The target was ejaculatory bulb-specific protein 3-like, from Agrilus.

Target sequence: MANSTWVSFCIFFAVLTTIFAQHDIIARLQSINLDEVVNNDRLFNNFYKCLTDEGRCSKDAKSVKNLTIEIVKTKCSQCTDDEKSLIKKSLDLVKKRRPEQFKILSVKYDPEDVLDELKK

Starting nanobody binder, numbered sequentially: QVQLQESGGGLVQAGGSLRLSCAASGSISSIYLMGWYRQAPGKEREFVAAITSYGKIEYADSVKGRFTISRDNAKNTVYLQMNSLKPEDTAVYYCAVDLNQFTFKYYWGQGTQVTVSS

Backbone model:
């Protein structure tokens, strides 16, 4: 009985934290001026070094890295249509401006093309 | 510790073909990503091709359609079939291996020279 109560609480807490993280996608992406990042070589290189574990992560770069991992691991299963649209727009921006780095990140992070399926 | 041994480089005339091999050995339970990079004199090392344990493949635009990457998981070996070679493909080709998906910790080979004469 007591172990069942604690297990239920842990499961409930884990579900809440997962739902909260997914429902943050729009706020997390909108808080980052991604257009500015991809259009500035220095800013983009700092982001890229974080994503490739070659340098320190700014708060924004770490947020993008963690979000990418979460979306890939969950296969965007909790994403709304609006969230998918924003993710798709963000990926298209990076792919257009930084196509070779996008390929490297995609092959490493997204082996099942979860993010590419959102672009369709 | 992971060791990589490349082979198959050499001198070839433009339009010719070469097949590179890279065998990984050491303390390895599994390999997530295997790939090829190259470095020409005076240039930065550049991406050529990669293949993951999930079967996802990517190529640099400059080699797409001419090069084919493949892997043999039983031998922990990656291959690069290079067809329609051009003088611009002249470089030292490096094998790269990464054991994990979400961290970039590459092991690198010592490189094999590919020279394409006109």

All structures and binding effects described here were computed, not measured.

## Mutant 1: Y32F+Q101E

Binder Y32, in CDR1, hydrogen-bonded to the backbone of target V107 and K108, while Q101, in CDR3, bonded to target K108 and the Y109 backbone. Both rested against target P111. With Y32F+Q101E, the binder was predicted to bind far less readily.

No reliable pose emerged. Each mutation removed a side-chain hydrogen-bond donor, which may have left the target backbone without partners, but their effects could not be separated.

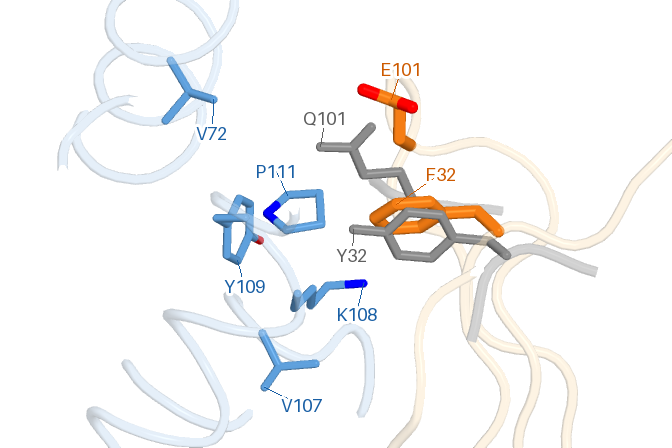
Y32F+Q101E near target V72, V107, K108, Y109 and P111, with old side chains gray, new ones orange and target residues blue. Throughout, dashed lines are the polar contacts of just the one model drawn; the text goes by what most predictions agree on, which may be fewer bonds.

## Mutant 2: Y32K

Lysine replaced binder Y32, which lay against target K108 and P111 and bonded to the nearby backbone. Incorporating Y32K reduced predicted affinity.

K32 made no lasting contact, and CDR2 contacts changed: binder A50 and T52 lost target V107, and Y54 lost target P111. Gains elsewhere, including a salt bridge from binder E44 to target K49, did not compensate. A flexible cation was probably a poor substitute for a ring beside the positive K108.

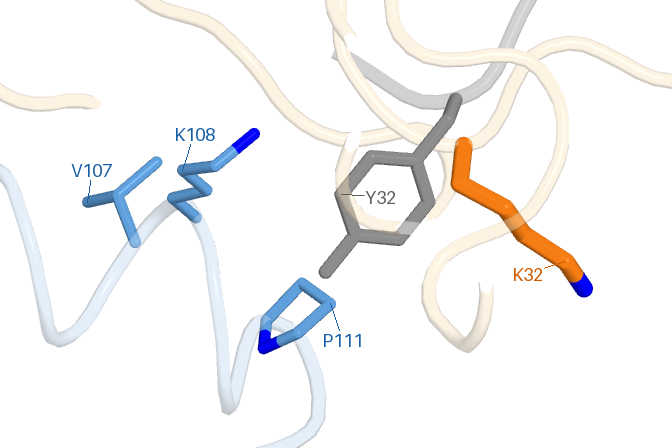
Y32K beside target V107, K108 and P111.

## Mutant 3: S29D

Binder S29, in CDR1, had no stable contact with the target. The S29D mutant showed a gain in computed affinity and became the parent sequence.

D29 also stayed clear of the target, so contacts did not explain the gain. A longer-range attraction to the target's lysines was one possibility.

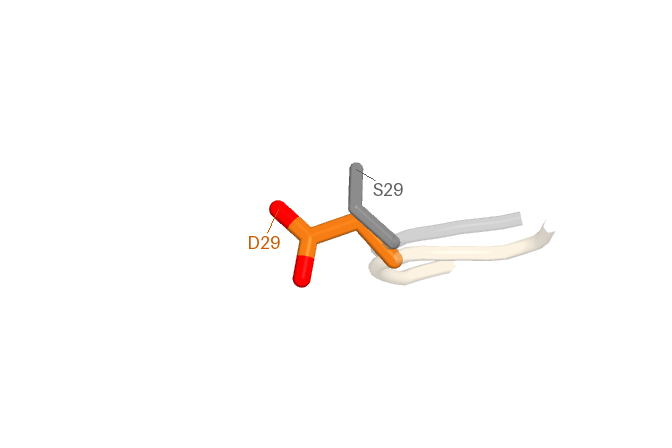
S29D, with no target residue near enough to draw.

## Mutant 4: K105H

Binder K105 sat in CDR3 without a regular partner on the target. The binder bearing K105H was predicted to stick better than the parent sequence, and the mutation was carried forward.

H105 found no partner either, leaving the cause uncertain. Like S29D, the mutation made the binder less positive, which may have eased its approach to target K103 and K108.

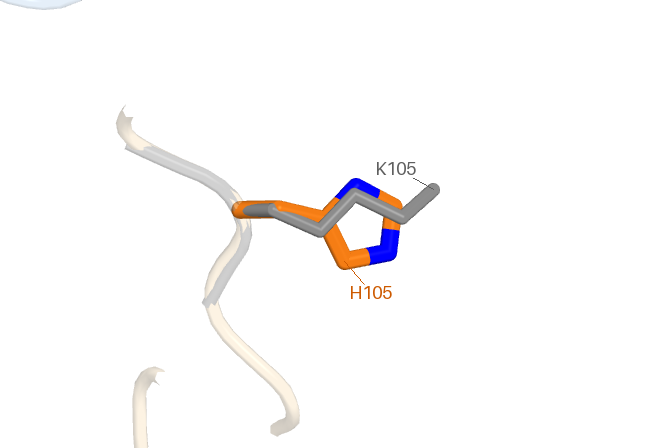
K105H, with no target residue within drawing distance.

## Mutant 5: N100R

Binder N100, in CDR3, hydrogen-bonded to target K108 through its own backbone. Modelled engagement of the target by the N100R mutant was essentially unchanged, and the parent sequence stayed as it was.

R100 kept the same bond. A main-chain contact can survive a change of side chain, which likely explained the tolerance. The added positive charge had no evident cost, so net charge alone was an incomplete guide.

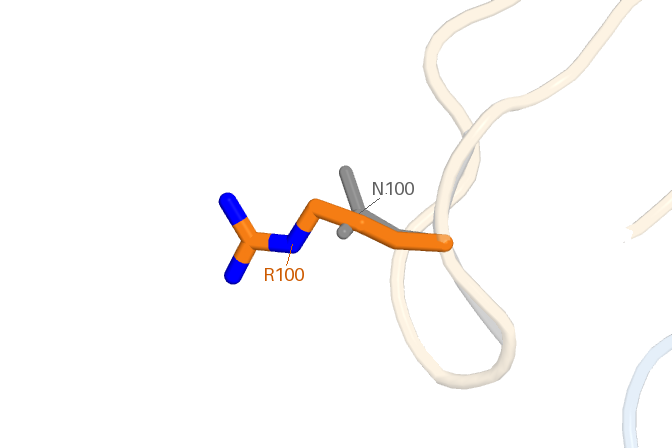
N100R, shown without any neighboring target residue.

## Mutant 6: D98W

Binder D98, in CDR3, lay against target K108 and formed a salt bridge with it. Carrying D98W, the binder was expected to bind far less readily.

The mutant could not be placed on the target with confidence. Tryptophan removed the countercharge to K108 and added a bulky ring where the loop gathered around that lysine, and either change could have been responsible.

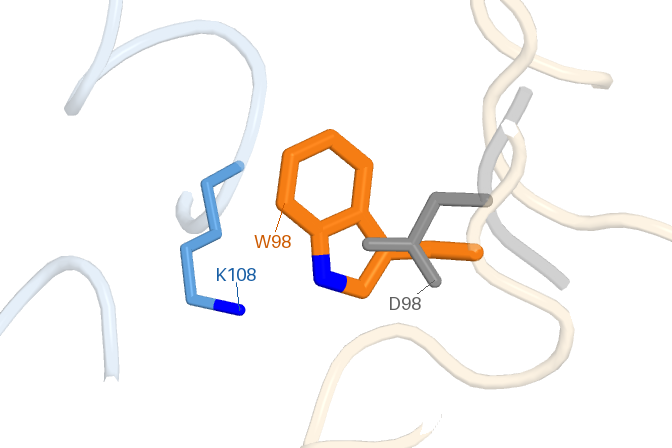
D98W beside target K108.

## Mutant 7: A50G

The methyl group of binder A50, in CDR2, sat against target V107. Introducing A50G sharply lowered predicted affinity.

G50 only grazed the valine. The methyl probably completed a snug hydrophobic fit, and glycine may also have loosened the local backbone.

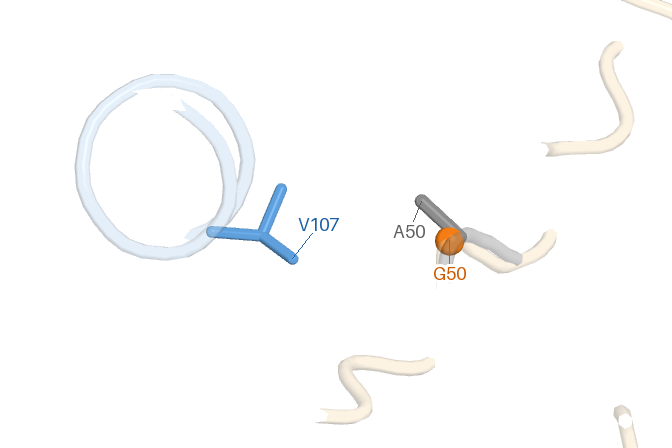
A50G beside target V107.

## Mutant 8: T52N+N100R

In the parent sequence, binder T52, in CDR2, touched target V107 and P111, and N100 made its backbone bond to target K108. T52N+N100R gave a gain in computed affinity, and both mutations joined the parent sequence.

N52 stayed against V107 and added a hydrogen bond to its backbone, while R100 kept the bond to K108. Binder K56 gained contact with target S106, although Y32 lost its bond to V107 and D98 retained only its salt bridge. Since N100R alone had been neutral, T52N was the likely source of the gain, plausibly because its amide could reach the target backbone.

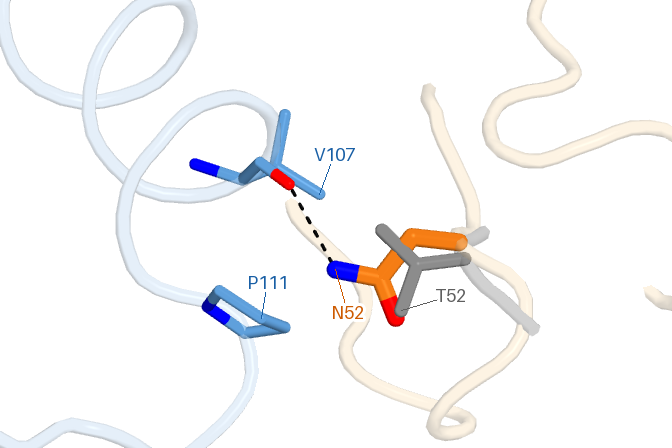
T52N beside target V107 and P111.

## Mutant 9: Q101V+F102Y

In CDR3, binder Q101 bonded to the backbone of target Y109 and touched P111, while F102 nestled among target I69, V72, K73 and Y109. Predicted engagement by the Q101V+F102Y mutant waned greatly.

V101 kept P111 and made a main-chain bond to target K108, but lost the bond to Y109. Y102 retained only I69 and K73. The missing amide, a hydroxyl pushed into a largely nonpolar patch, or both could have caused the loss.

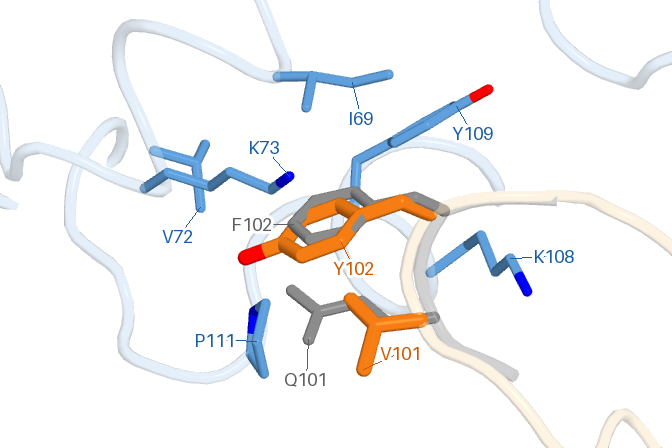
Q101V+F102Y among target I69, V72, K73, K108, Y109 and P111.

## Mutant 10: Y32F+F104Y

Binder Y32 bonded to the backbone of target K108, and F104, in CDR3, sat among target L51, T52, D53, K108 and Y109. With Y32F+F104Y, the binder was predicted to bind much less readily.

F32 kept its ring contacts but lost the hydrogen bond, and binder K56 lost its bond to target S106. Y104 preserved the contacts of phenylalanine, though its hydroxyl may have been costly to bury. Both mutants containing Y32F had now fared badly, suggesting a role for the Y32 hydroxyl, but neither isolated it.

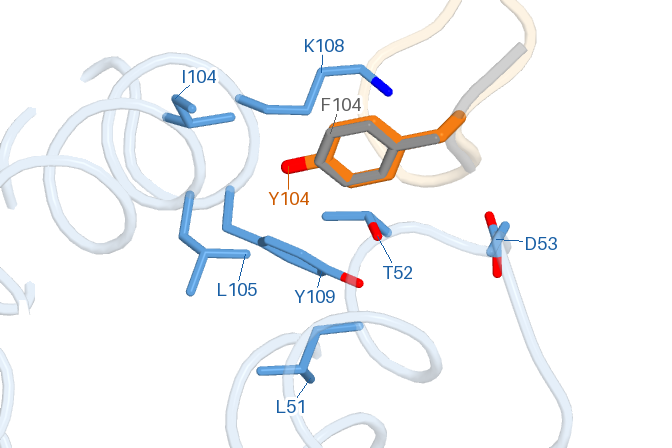
F104Y surrounded by target L51, T52, D53, I104, L105, K108 and Y109.

## Mutant 11: K56H+D98L

Binder K56, in CDR2, formed a salt bridge with target D113 and hydrogen-bonded to target S106 and the D110 backbone. Binder D98 paired with target K108. Incorporating K56H+D98L cut predicted affinity steeply.

H56 kept the D110 bond but lost the salt bridge and the S106 bond, and L98 scarcely reached K108. The pose shifted, with binder A50, R100 and F102 also losing contacts. The charge pairs probably helped hold the binder in register, although their separate contributions remained unknown.

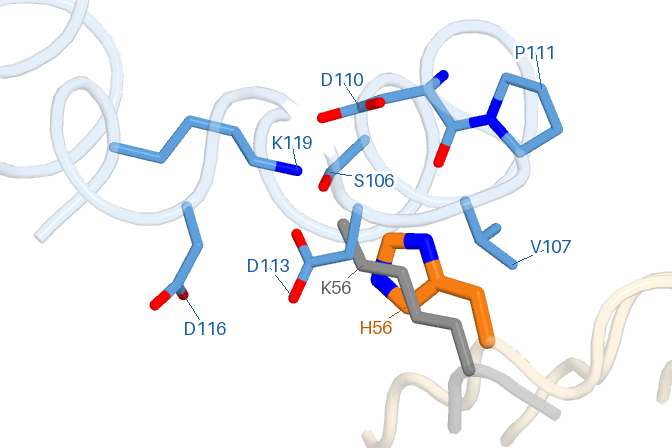
K56H near target S106, V107, D110, P111 and D113.

## Mutant 12: Y54I

Binder Y54, in CDR2, leaned on the target loop at P111 and E112. The Y54I mutant showed a loss in computed affinity.

I54 touched the same residues, so the contacts offered no clear explanation. A flat aromatic ring may have covered the proline better than a branched aliphatic side chain.

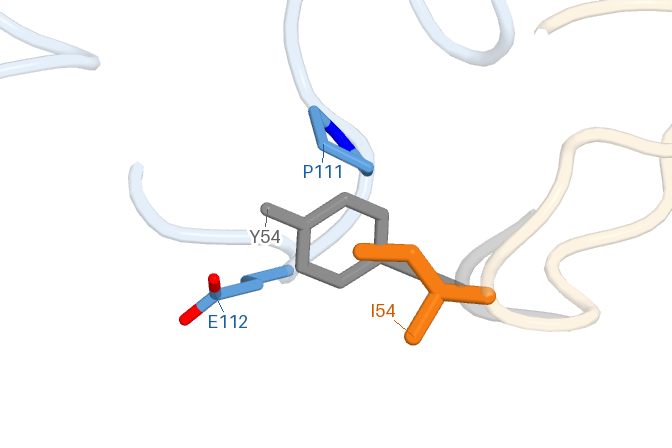
Y54I beside target P111 and E112.

## Mutant 13: F104M

Binder F104 bridged target L51, T52 and D53 on one side and K108 and Y109 on the other. The binder bearing F104M was predicted to stick far worse than the parent sequence.

M104 kept the main-chain bond to D53 but no longer reached L51 or Y109. Hydrophobic character alone was apparently insufficient, and the site seemed to need the breadth and rigidity of a phenyl ring.

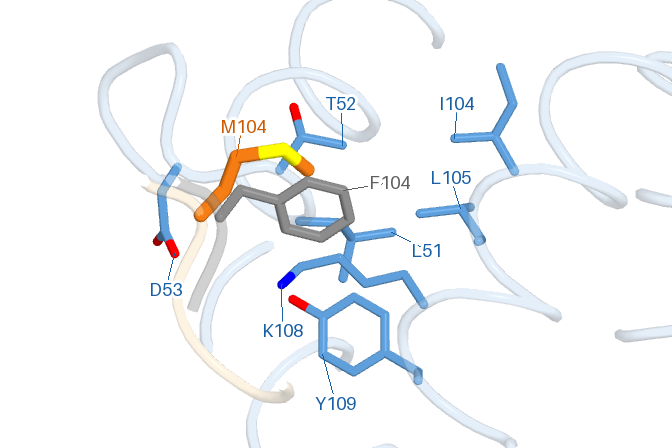
F104M among target L51, T52, D53, K108 and Y109.

## Mutant 14: T103E

Binder T103, in CDR3, used its backbone to hydrogen-bond to target K108. Modelled engagement by the T103E mutant held at about the same level, and the mutation was not kept.

E103 preserved that bond and formed no salt bridge. As at binder position 100, the main chain appeared to do the work, and extra negative charge brought no evident benefit.

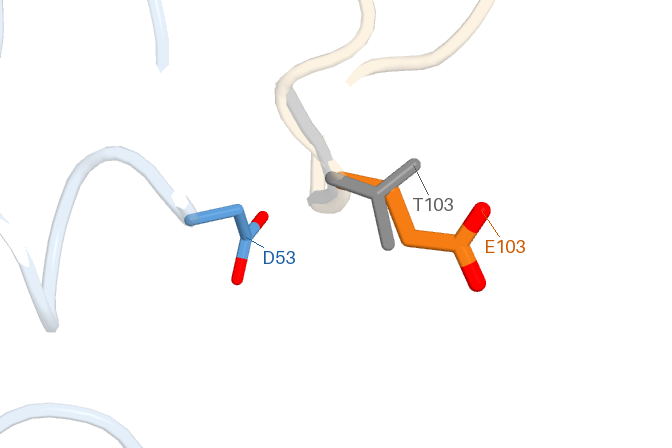
T103E near target D53.

## Mutant 15: A50T+F102L

Binder A50 touched target V107, and F102 covered target I69, V72, K73 and Y109. Carrying A50T+F102L, the binder was expected to bind far less readily.

T50 made only marginal contact with V107. L102 left the ring's former patch and merely brushed target D53, while binder Q101 lost its bond to Y109. Threonine may have fitted poorly in a space suited to alanine, and leucine may have lacked the reach of phenylalanine, but neither was tested alone.

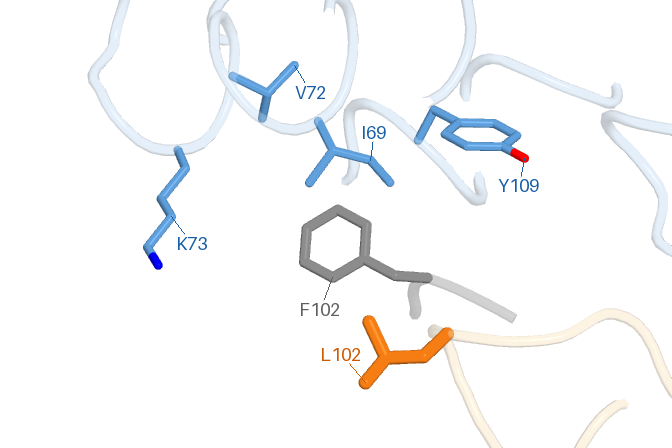
F102L with target I69, V72, K73 and Y109.

## Mutant 16: K56Y+F104L

Binder K56 made polar contacts with target S106, D110 and D113, while F104 filled the site between target L51 and Y109. Introducing K56Y+F104L greatly reduced predicted affinity.

No dependable pose was obtained. Losing the charge at position 56 and the ring at 104 echoed earlier unfavorable mutants, so both may have contributed.

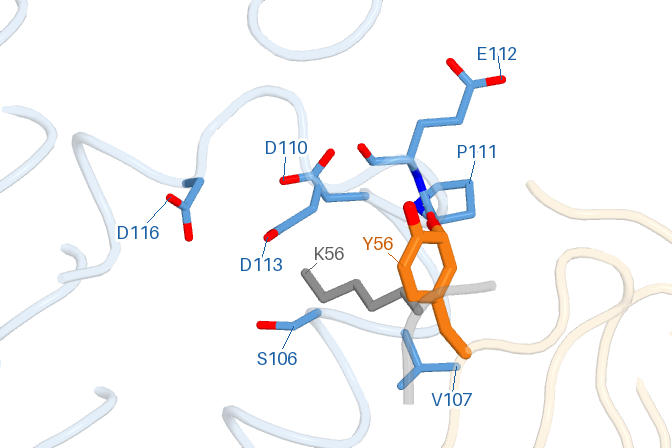
K56Y near target S106, V107, D110, P111, E112 and D113.

## The final design and the target's preferences

The best design was S29D+T52N+N100R+K105H. It was predicted to bind far better than the starting nanobody, with a confidently modelled interface.

Final sequence: QVQLQESGGGLVQAGGSLRLSCAASGSIDSIYLMGWYRQAPGKEREFVAAINSYGKIEYADSVKGRFTISRDNAKNTVYLQMNSLKPEDTAVYYCAVDLRQFTFHYYWGQGTQVTVSS

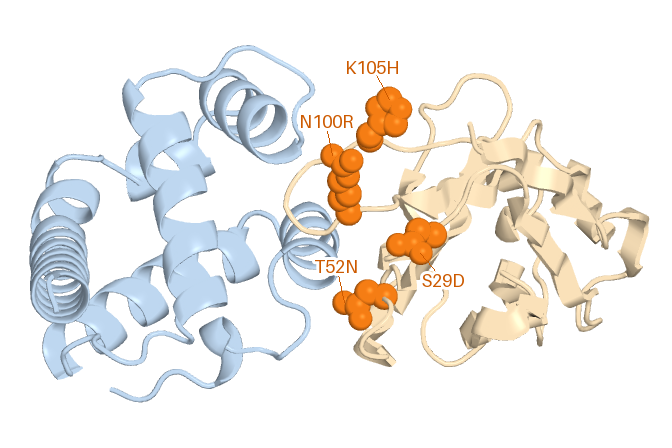
The final complex, with the target pale blue, the binder pale orange and side chains that differ from the start as orange spheres.

The predictions favored a binder that surrounded the target's helix end and loop from S106 to D113. Target K108 was the hub, met by an acid at binder 98, the backbone at 100 and 103, and a tyrosine at 32. Target V107 was best served by a small alanine at binder 50 and a hydrogen-bonding asparagine at 52. The loop favored lysine at binder 56, opposite target D113, and an aromatic ring at 54, over target P111.

In CDR3, the predictions favored phenylalanine at 102 and 104 for the two largely nonpolar sites flanking target Y109, with glutamine at 101 bonding to its backbone. The evidence for binder 56, 101 and 102 came only from paired mutations. Binder L33, F47, E58, Y59 and D61 also contacted the target helix but were never varied.

The predictions disfavored removing the charges at binder 56 and 98, replacing the interface rings, or departing from alanine at 50. Binder 100 and 103 accepted the side chains tried, and aspartate at 29 and histidine at 105 improved predicted binding without any stable contact with the target.